# Substitutions in a minibinder against a YCII-related domain-containing protein

The target is a YCII-related domain-containing protein from Pseudomonadota.

Target sequence: MYFILLTFAEQKGRLAEFLDGHKAWLQQGFEDGVFLAAGSMTDGEGGAILAVGESEEDLFARVAQDPFVTGGVVEPEIIGVAPTMMDPRLDFLRGGE

Starting binder sequence: SNGKRPLTPEEREAVLARGKELVARAKAGDKEAAKEHEELIEGLADDDDNKIITELYDWYLNN

Predicted complex (target, then binder):
């Protein structure tokens, strides 16, 4: 599983210009079954996404298409996690698929 | 910080209301509104800009 961090970057003042494209990009990720959750970081530095079902390489390519990334509103970081302990409510994540 | 003073609670509400209006106009294709939004954000202190952007983003995703 992967955590995607989208940290506010140099062009964050241009958010309004890219919001529609970013929202559509998020919706596509959820429709594809790749994104499971998205939200704002509580420290105010940006957003985060929980992702599954893709290789790191394919996820990197997906994230590079975010209009917030191409427009410089955010800088992405992808953190891969091989879960060693998991709440039973998340058993559907077992097997990395 | 960038040398600008923090917003008061009243100023913060006014900035958020203005930001929402500008985002809605920009979504409708108003390029001047997008430019005004950028200028609004650039006018904020560093502590305030990320908080305002986060609230506008969350608001937009829910509306």
């Amino acid at each position: 599983m992967y955590f995607i961090l989208l940290t506010f970057a140099e062009q964050k003042g241009r958010l309004a210009e890219f919001l529609d494209g970013h929202k559509a990009w998020l919706q596509q990720g959820f429709e594809d079954g790749v994104f499971l959750a998205a939200g704002s970081m509580t420290d105010g530095e940006g957003g985060a996404i929980l992702a599954v079902g893709e290789s790191e390489e394919d996820l990197f390519a997906r994230v590079a298409q975010d209009p917030f990334v191409t427009g410089g509103v955010v800088e992405p970081e992808i953190i891969g996690v091989a879960p060693t302990m998991m709440d039973p409510r998340l058993d559907f994540l077992r097997g990395g698929e | 910080s960038n040398g600008k003073r923090p917003l008061t609670p009243e100023e913060r509400e006014a900035v958020l209301a203005r930001g929402k209006e500008l985002v809605a106009r920009a979504k409708a294709g108003d390029k001047e509104a997008a430019k005004e939004h950028e200028e609004l954000i650039e006018g904020l202190a560093d502590d305030d800009d990320n908080k305002i952007i986060t609230e506008l983003y969350d608001w937009y995703l829910n509306n």

All structures and changes in binding described here are predictions, not measurements.

Round 1. When introduced into this binder, Glu38Asp is predicted to have essentially no effect on binding. Glu38, in helix 2, lies against the target's loop residues Gly13 and Arg14. The shorter aspartate no longer reaches Arg14, but it keeps the negative charge, stays against Gly13 and forms a main-chain hydrogen bond with it. The trade looks even, and the starting design remains the reference.

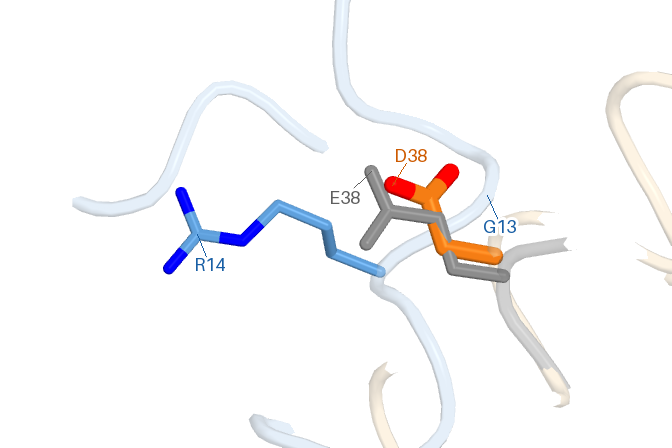
Glu38Asp beside target Gly13 and Arg14, with the old side chain in gray, the new one in orange and target residues in blue. Only one of the repeated predictions is pictured each time, with dashes for its possible hydrogen bonds; the text counts only contacts that most of the models share.

Round 2. My guess from the prediction is that Ile53Thr + Asp58Asn weakens binding. In helix 3 of the reference, Ile53 sits against target Phe8, Lys12 and Leu15, while Asp58 hydrogen-bonds to target Ser40. The variant cannot be placed reliably on the target. A small, polar threonine probably suits that greasy patch poorly, though either substitution could be responsible.

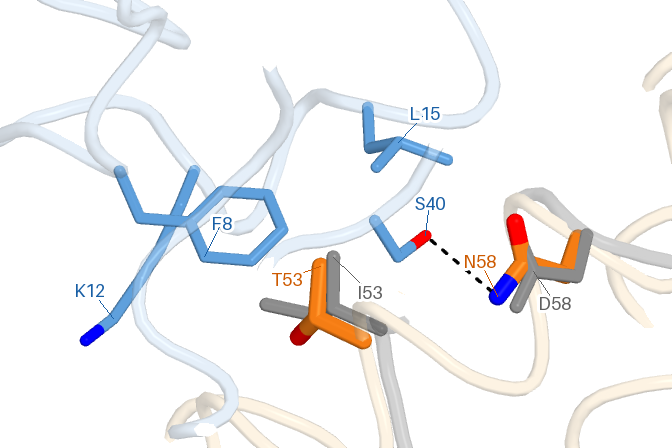
Ile53Thr + Asp58Asn with target Phe8, Lys12, Leu15 and Ser40.

Round 3. On a quick pass, Glu38Asn seems to hurt predicted binding. The model gives no dependable arrangement to compare with the glutamate's contacts at target Gly13 and Arg14. Asparagine is about the size of the tolerated aspartate but neutral, so I infer that charge matters more than length here, plausibly because the target's positive Arg14 is nearby.

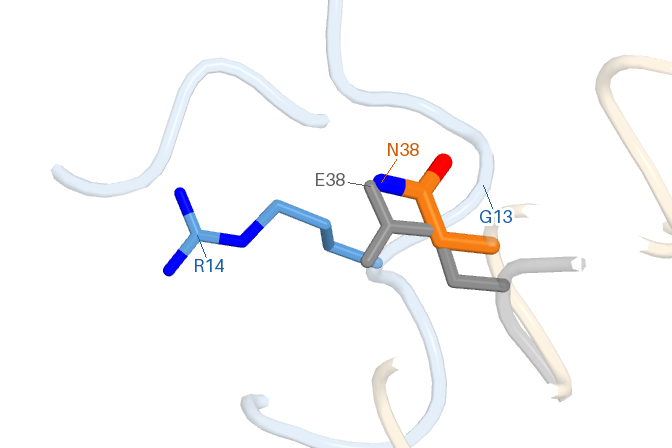
Glu38Asn with target Gly13 and Arg14.

Round 4. Binding is evaluated for Ile41Thr, which is predicted to hurt it. Ile41, in helix 2, rests on target Gly13, where the absence of a side chain lets a nonpolar group approach the backbone closely. Threonine is smaller and more polar and may cover that spot less well, although its complex is too uncertain to show this.

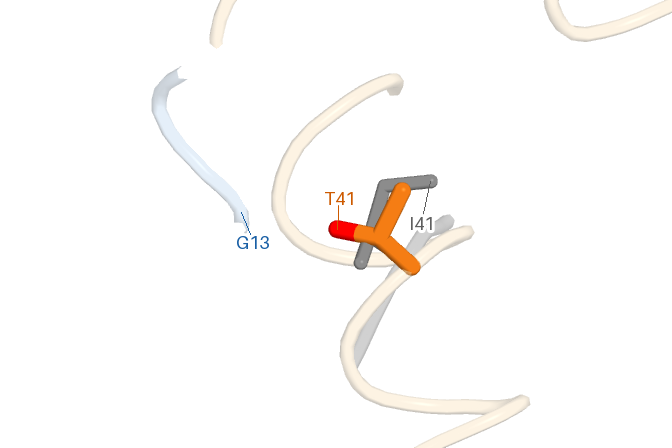
Ile41Thr with target Gly13.

Round 5. Ile53Tyr + Leu61Tyr: a worse binder, by prediction. Both positions are in helix 3, with Ile53 against target Phe8, Lys12 and Leu15, and Leu61 against target Lys23 and Leu26. Bulky rings may crowd surfaces that aliphatic side chains fit, but with two changes and no trustworthy structure I cannot single out either one.

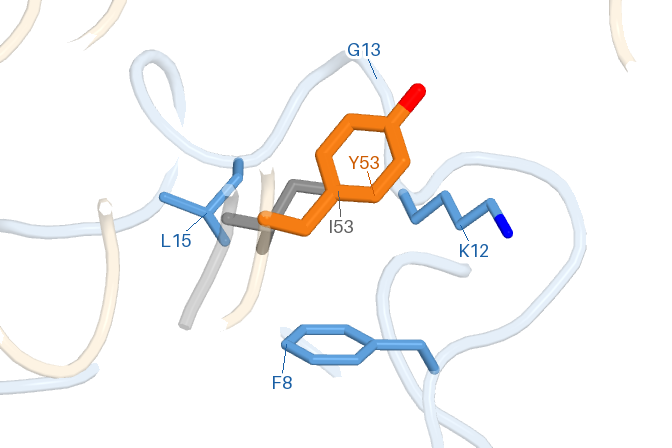
Ile53Tyr with target Phe8, Lys12, Gly13 and Leu15.

Round 6. Introduced into this binder, Lys27Val improves predicted binding. Lys27, in helix 1, only grazes target Asp20, so the opposite charges apparently contribute little. Valine settles against Asp20, and the neighbouring binder Ala26 meets target Ala16, while binder His37 loses contact with target Leu15. A compact side chain probably lets helix 1 sit more snugly. This variant becomes the reference.

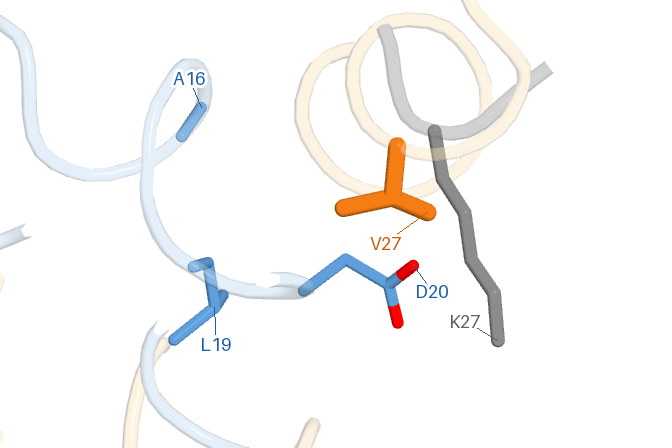
Lys27Val with target Ala16, Leu19 and Asp20.

Round 7. My reading of the prediction is that Val27Trp greatly weakens binding. Where valine fits against target Asp20, tryptophan leaves the binder without a well-defined position. Since valine also outperforms the long lysine, space between helix 1 and the target helix is probably limited, and an indole ring may wedge them apart. Val27 stays.

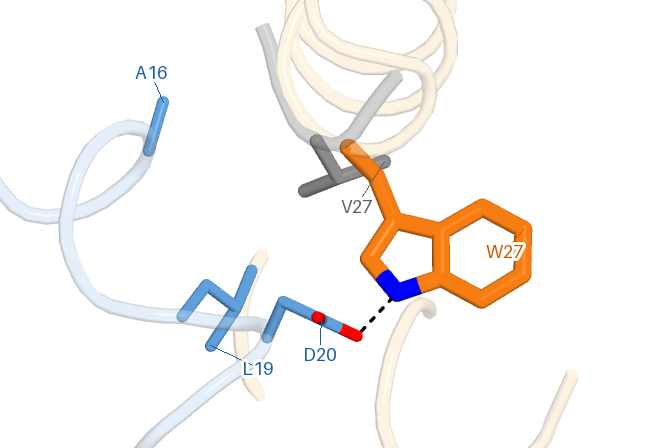
Val27Trp with target Ala16, Leu19 and Asp20.

Round 8. At a quick look, Asn50Arg seems binding-neutral in the model. Asn50, in helix 3, touches target Phe8 and hydrogen-bonds to target Lys12. Arginine lies along both and gives up the hydrogen bond, but reaches target Glu45 to form a salt bridge. One polar interaction appears to pay for the other, and the reference keeps Asn50.

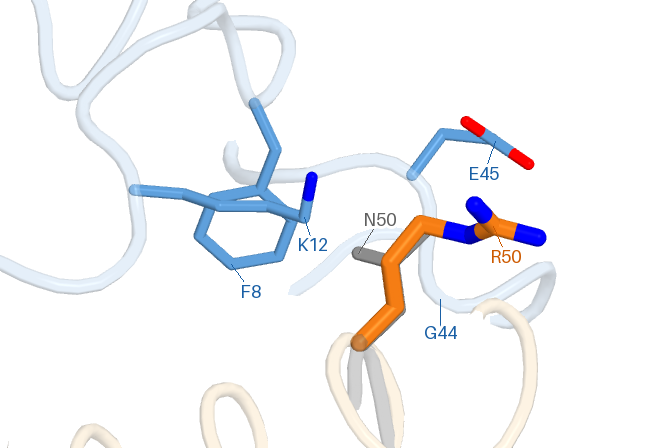
Asn50Arg with target Phe8, Lys12, Gly44 and Glu45.

Round 9. Binding is computed for Ile53Leu, which helps it greatly. Leucine touches the same target residues as isoleucine, namely Phe8, Lys12 and Leu15, so the contacts alone do not explain the gain. Moving the branch one carbon outward may improve the fit, and leucine is also generally more comfortable in a helix. Leu53 joins Val27 in the new reference.

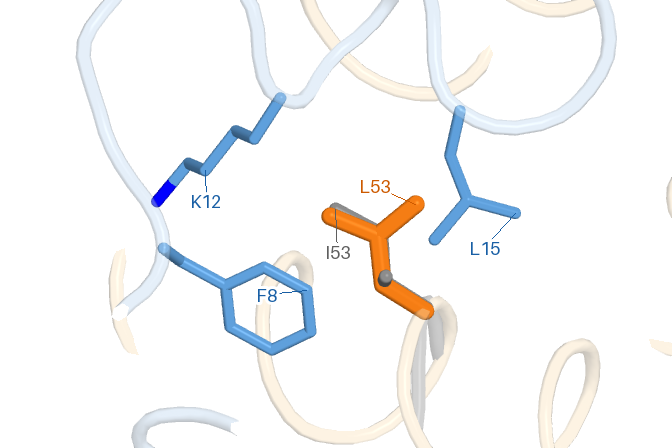
Ile53Leu with target Phe8, Lys12 and Leu15.

Round 10. Asn50Tyr: a worse binder in the prediction. Tyrosine lies against target Phe8 and Lys12, and binder Asp49 picks up some packing with that lysine, but the hydrogen bond from position 50 is gone. Arginine loses it too, yet gains a salt bridge. Tyrosine offers no such replacement, which may account for the difference.

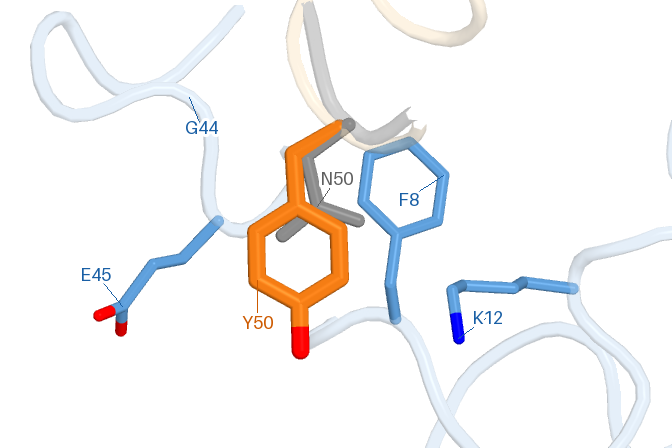
Asn50Tyr with target Phe8, Lys12, Gly44 and Glu45.

Round 11. When introduced into the reference, His37Lys severely impairs predicted binding. Like the histidine, this helix 2 lysine touches target Ala16, and it also hydrogen-bonds to the backbone of target Gly13. Elsewhere, binder Thr54 gains a hydrogen bond to the backbone of target Gly44, but binder Ala26 and Ile41 come away from target Ala16 and Gly13, respectively. I suspect the lost packing outweighs the polar contacts.

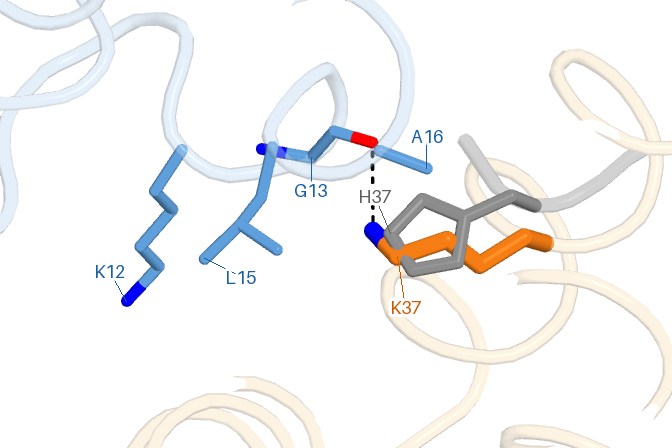
His37Lys with target Lys12, Gly13, Leu15 and Ala16.

Round 12. My guess from the model is that Asp58Lys leaves binding about unchanged. The aspartate's hydrogen bond to Ser40, on a target strand, gives way to simple packing by the lysine. Since even a charge reversal is tolerated, neither that bond nor the negative charge seems essential. This also points, indirectly, toward Ile53Thr as the problem in round 2. Asp58 is retained.

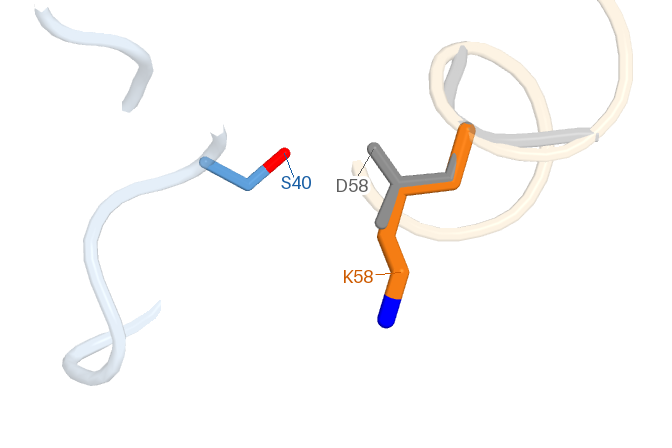
Asp58Lys with target Ser40.

Round 13. A quick pass on Leu53Arg suggests that it badly hurts predicted binding. Leucine nestles among target Phe8, Leu15 and Lys12, whereas arginine yields no convincing complex. The likely cost is that of pushing a long, positively charged side chain into a largely nonpolar patch, next to a lysine of like charge.

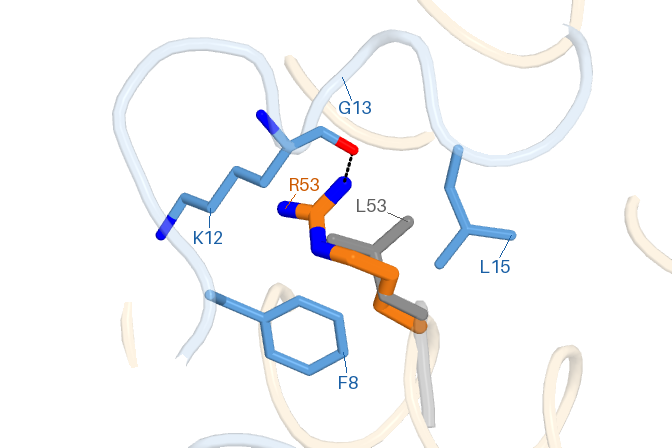
Leu53Arg with target Phe8, Lys12, Gly13 and Leu15.

Round 14. Asp49Ser: no appreciable change in predicted binding. Asp49, in helix 3, forms a salt bridge with target Lys12, and serine replaces it with a hydrogen bond to the same residue. The charge pair evidently adds little, perhaps because water competes well for both partners. The reference is unchanged.

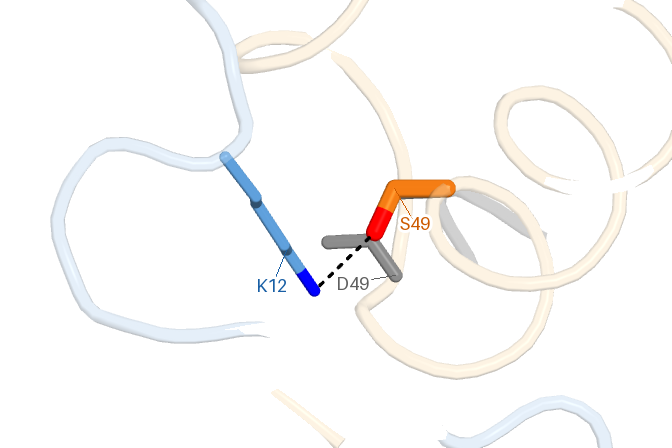
Asp49Ser with target Lys12.

Round 15. Introduced together, Asp49Gln + Asn63Gln improve predicted binding. Gln49 lies against target Lys12 in place of the salt bridge, again suggesting that this charge is dispensable. At the binder's C-terminus, Asn63 has no steady partner and Gln63 just brushes target Lys23. Neither contact clearly explains the gain, and neither substitution is tested alone. Both pass into the new reference.

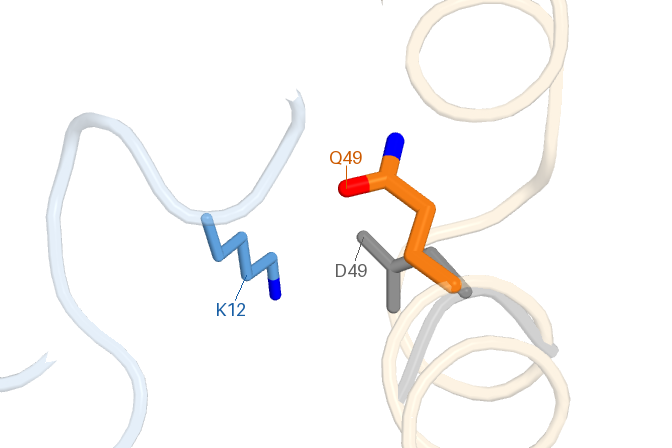
Asp49Gln with target Lys12.

Round 16. Binding is modelled for Ala26Ile, which hurts it. Either side chain touches target Ala16 from helix 1. With isoleucine, binder Val23 gains contact with target Leu19, and binder Tyr60 gains packing against target Asp20 and a backbone hydrogen bond to target Lys23, while binder His37 loses target Leu15. The extra bulk may shift how the helices sit, but these contacts do not readily explain the decline. Ala26 stays.

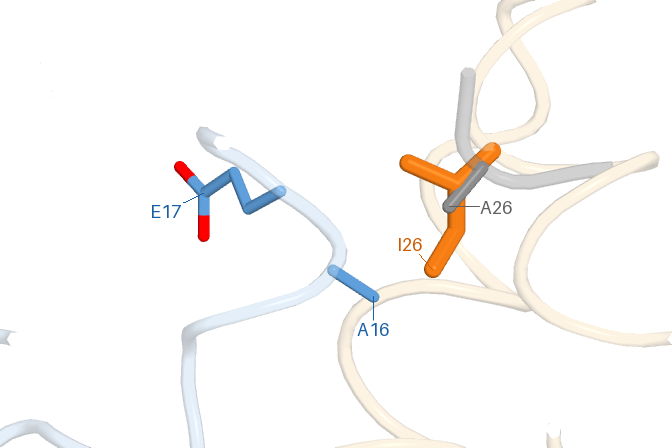
Ala26Ile with target Ala16 and Glu17.

Round 17. My expectation from the model is that Arg12Phe leaves binding much the same. This helix 1 position of the binder makes no lasting contact with the target as either residue, which probably explains the indifference. Binder Val23 gains contact with target Ala16, and binder Tyr60 a backbone hydrogen bond to target Lys23, without evident benefit. The substitution is not kept.

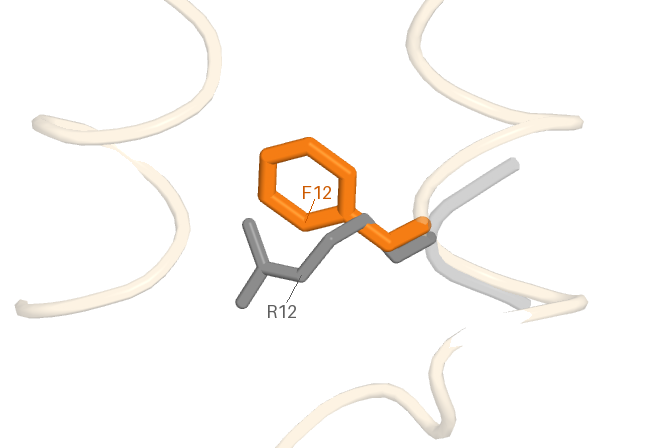
Arg12Phe on the binder, with no target residue close enough to be drawn.

The best design overall is the reference from round 15, carrying Lys27Val + Asp49Gln + Ile53Leu + Asn63Gln. It is predicted to bind far better than the start, and its interface is modelled with confidence.

Final binder sequence: SNGKRPLTPEEREAVLARGKELVARAVAGDKEAAKEHEELIEGLADDDQNKILTELYDWYLNQ

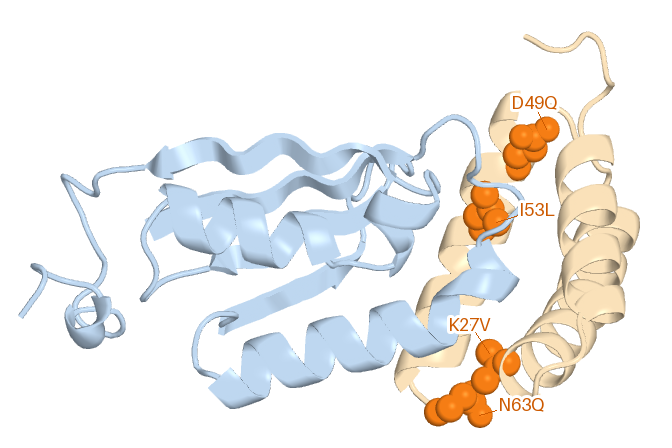
The final complex, with the target in pale blue, the binder in pale orange and the side chains that differ from the start as orange spheres.

For this target, the predictions favor a binder that lays helix 3 across the nonpolar surface with well-fitted side chains. The clearest preference is for leucine at binder position 53, against target Phe8, Lys12 and Leu15. Isoleucine and arginine both do far worse there, and the pairs containing threonine or tyrosine also lose ground. Further along, binder Tyr57 meets target Leu19, His22 and Phe68, binder Tyr60 meets target Leu19, Asp20 and Lys23, and binder Leu61 meets target Lys23. These look central to the interface, though none is varied alone.

On binder helix 1, the predictions favor compact residues, Ala26 and Val27, facing target Ala16 and Asp20. On helix 2, they favor His37, an acidic residue at 38 and the nonpolar Ile41, gathered around target Gly13. Binder position 50 does best with a side chain that makes a polar interaction, as asparagine or arginine does, while 49 and 58 need not be acidic. The changes to avoid are added bulk at 26 or 27, lysine at 37, loss of charge at 38, a small polar residue at 41, tyrosine at 50 and positive charge at 53.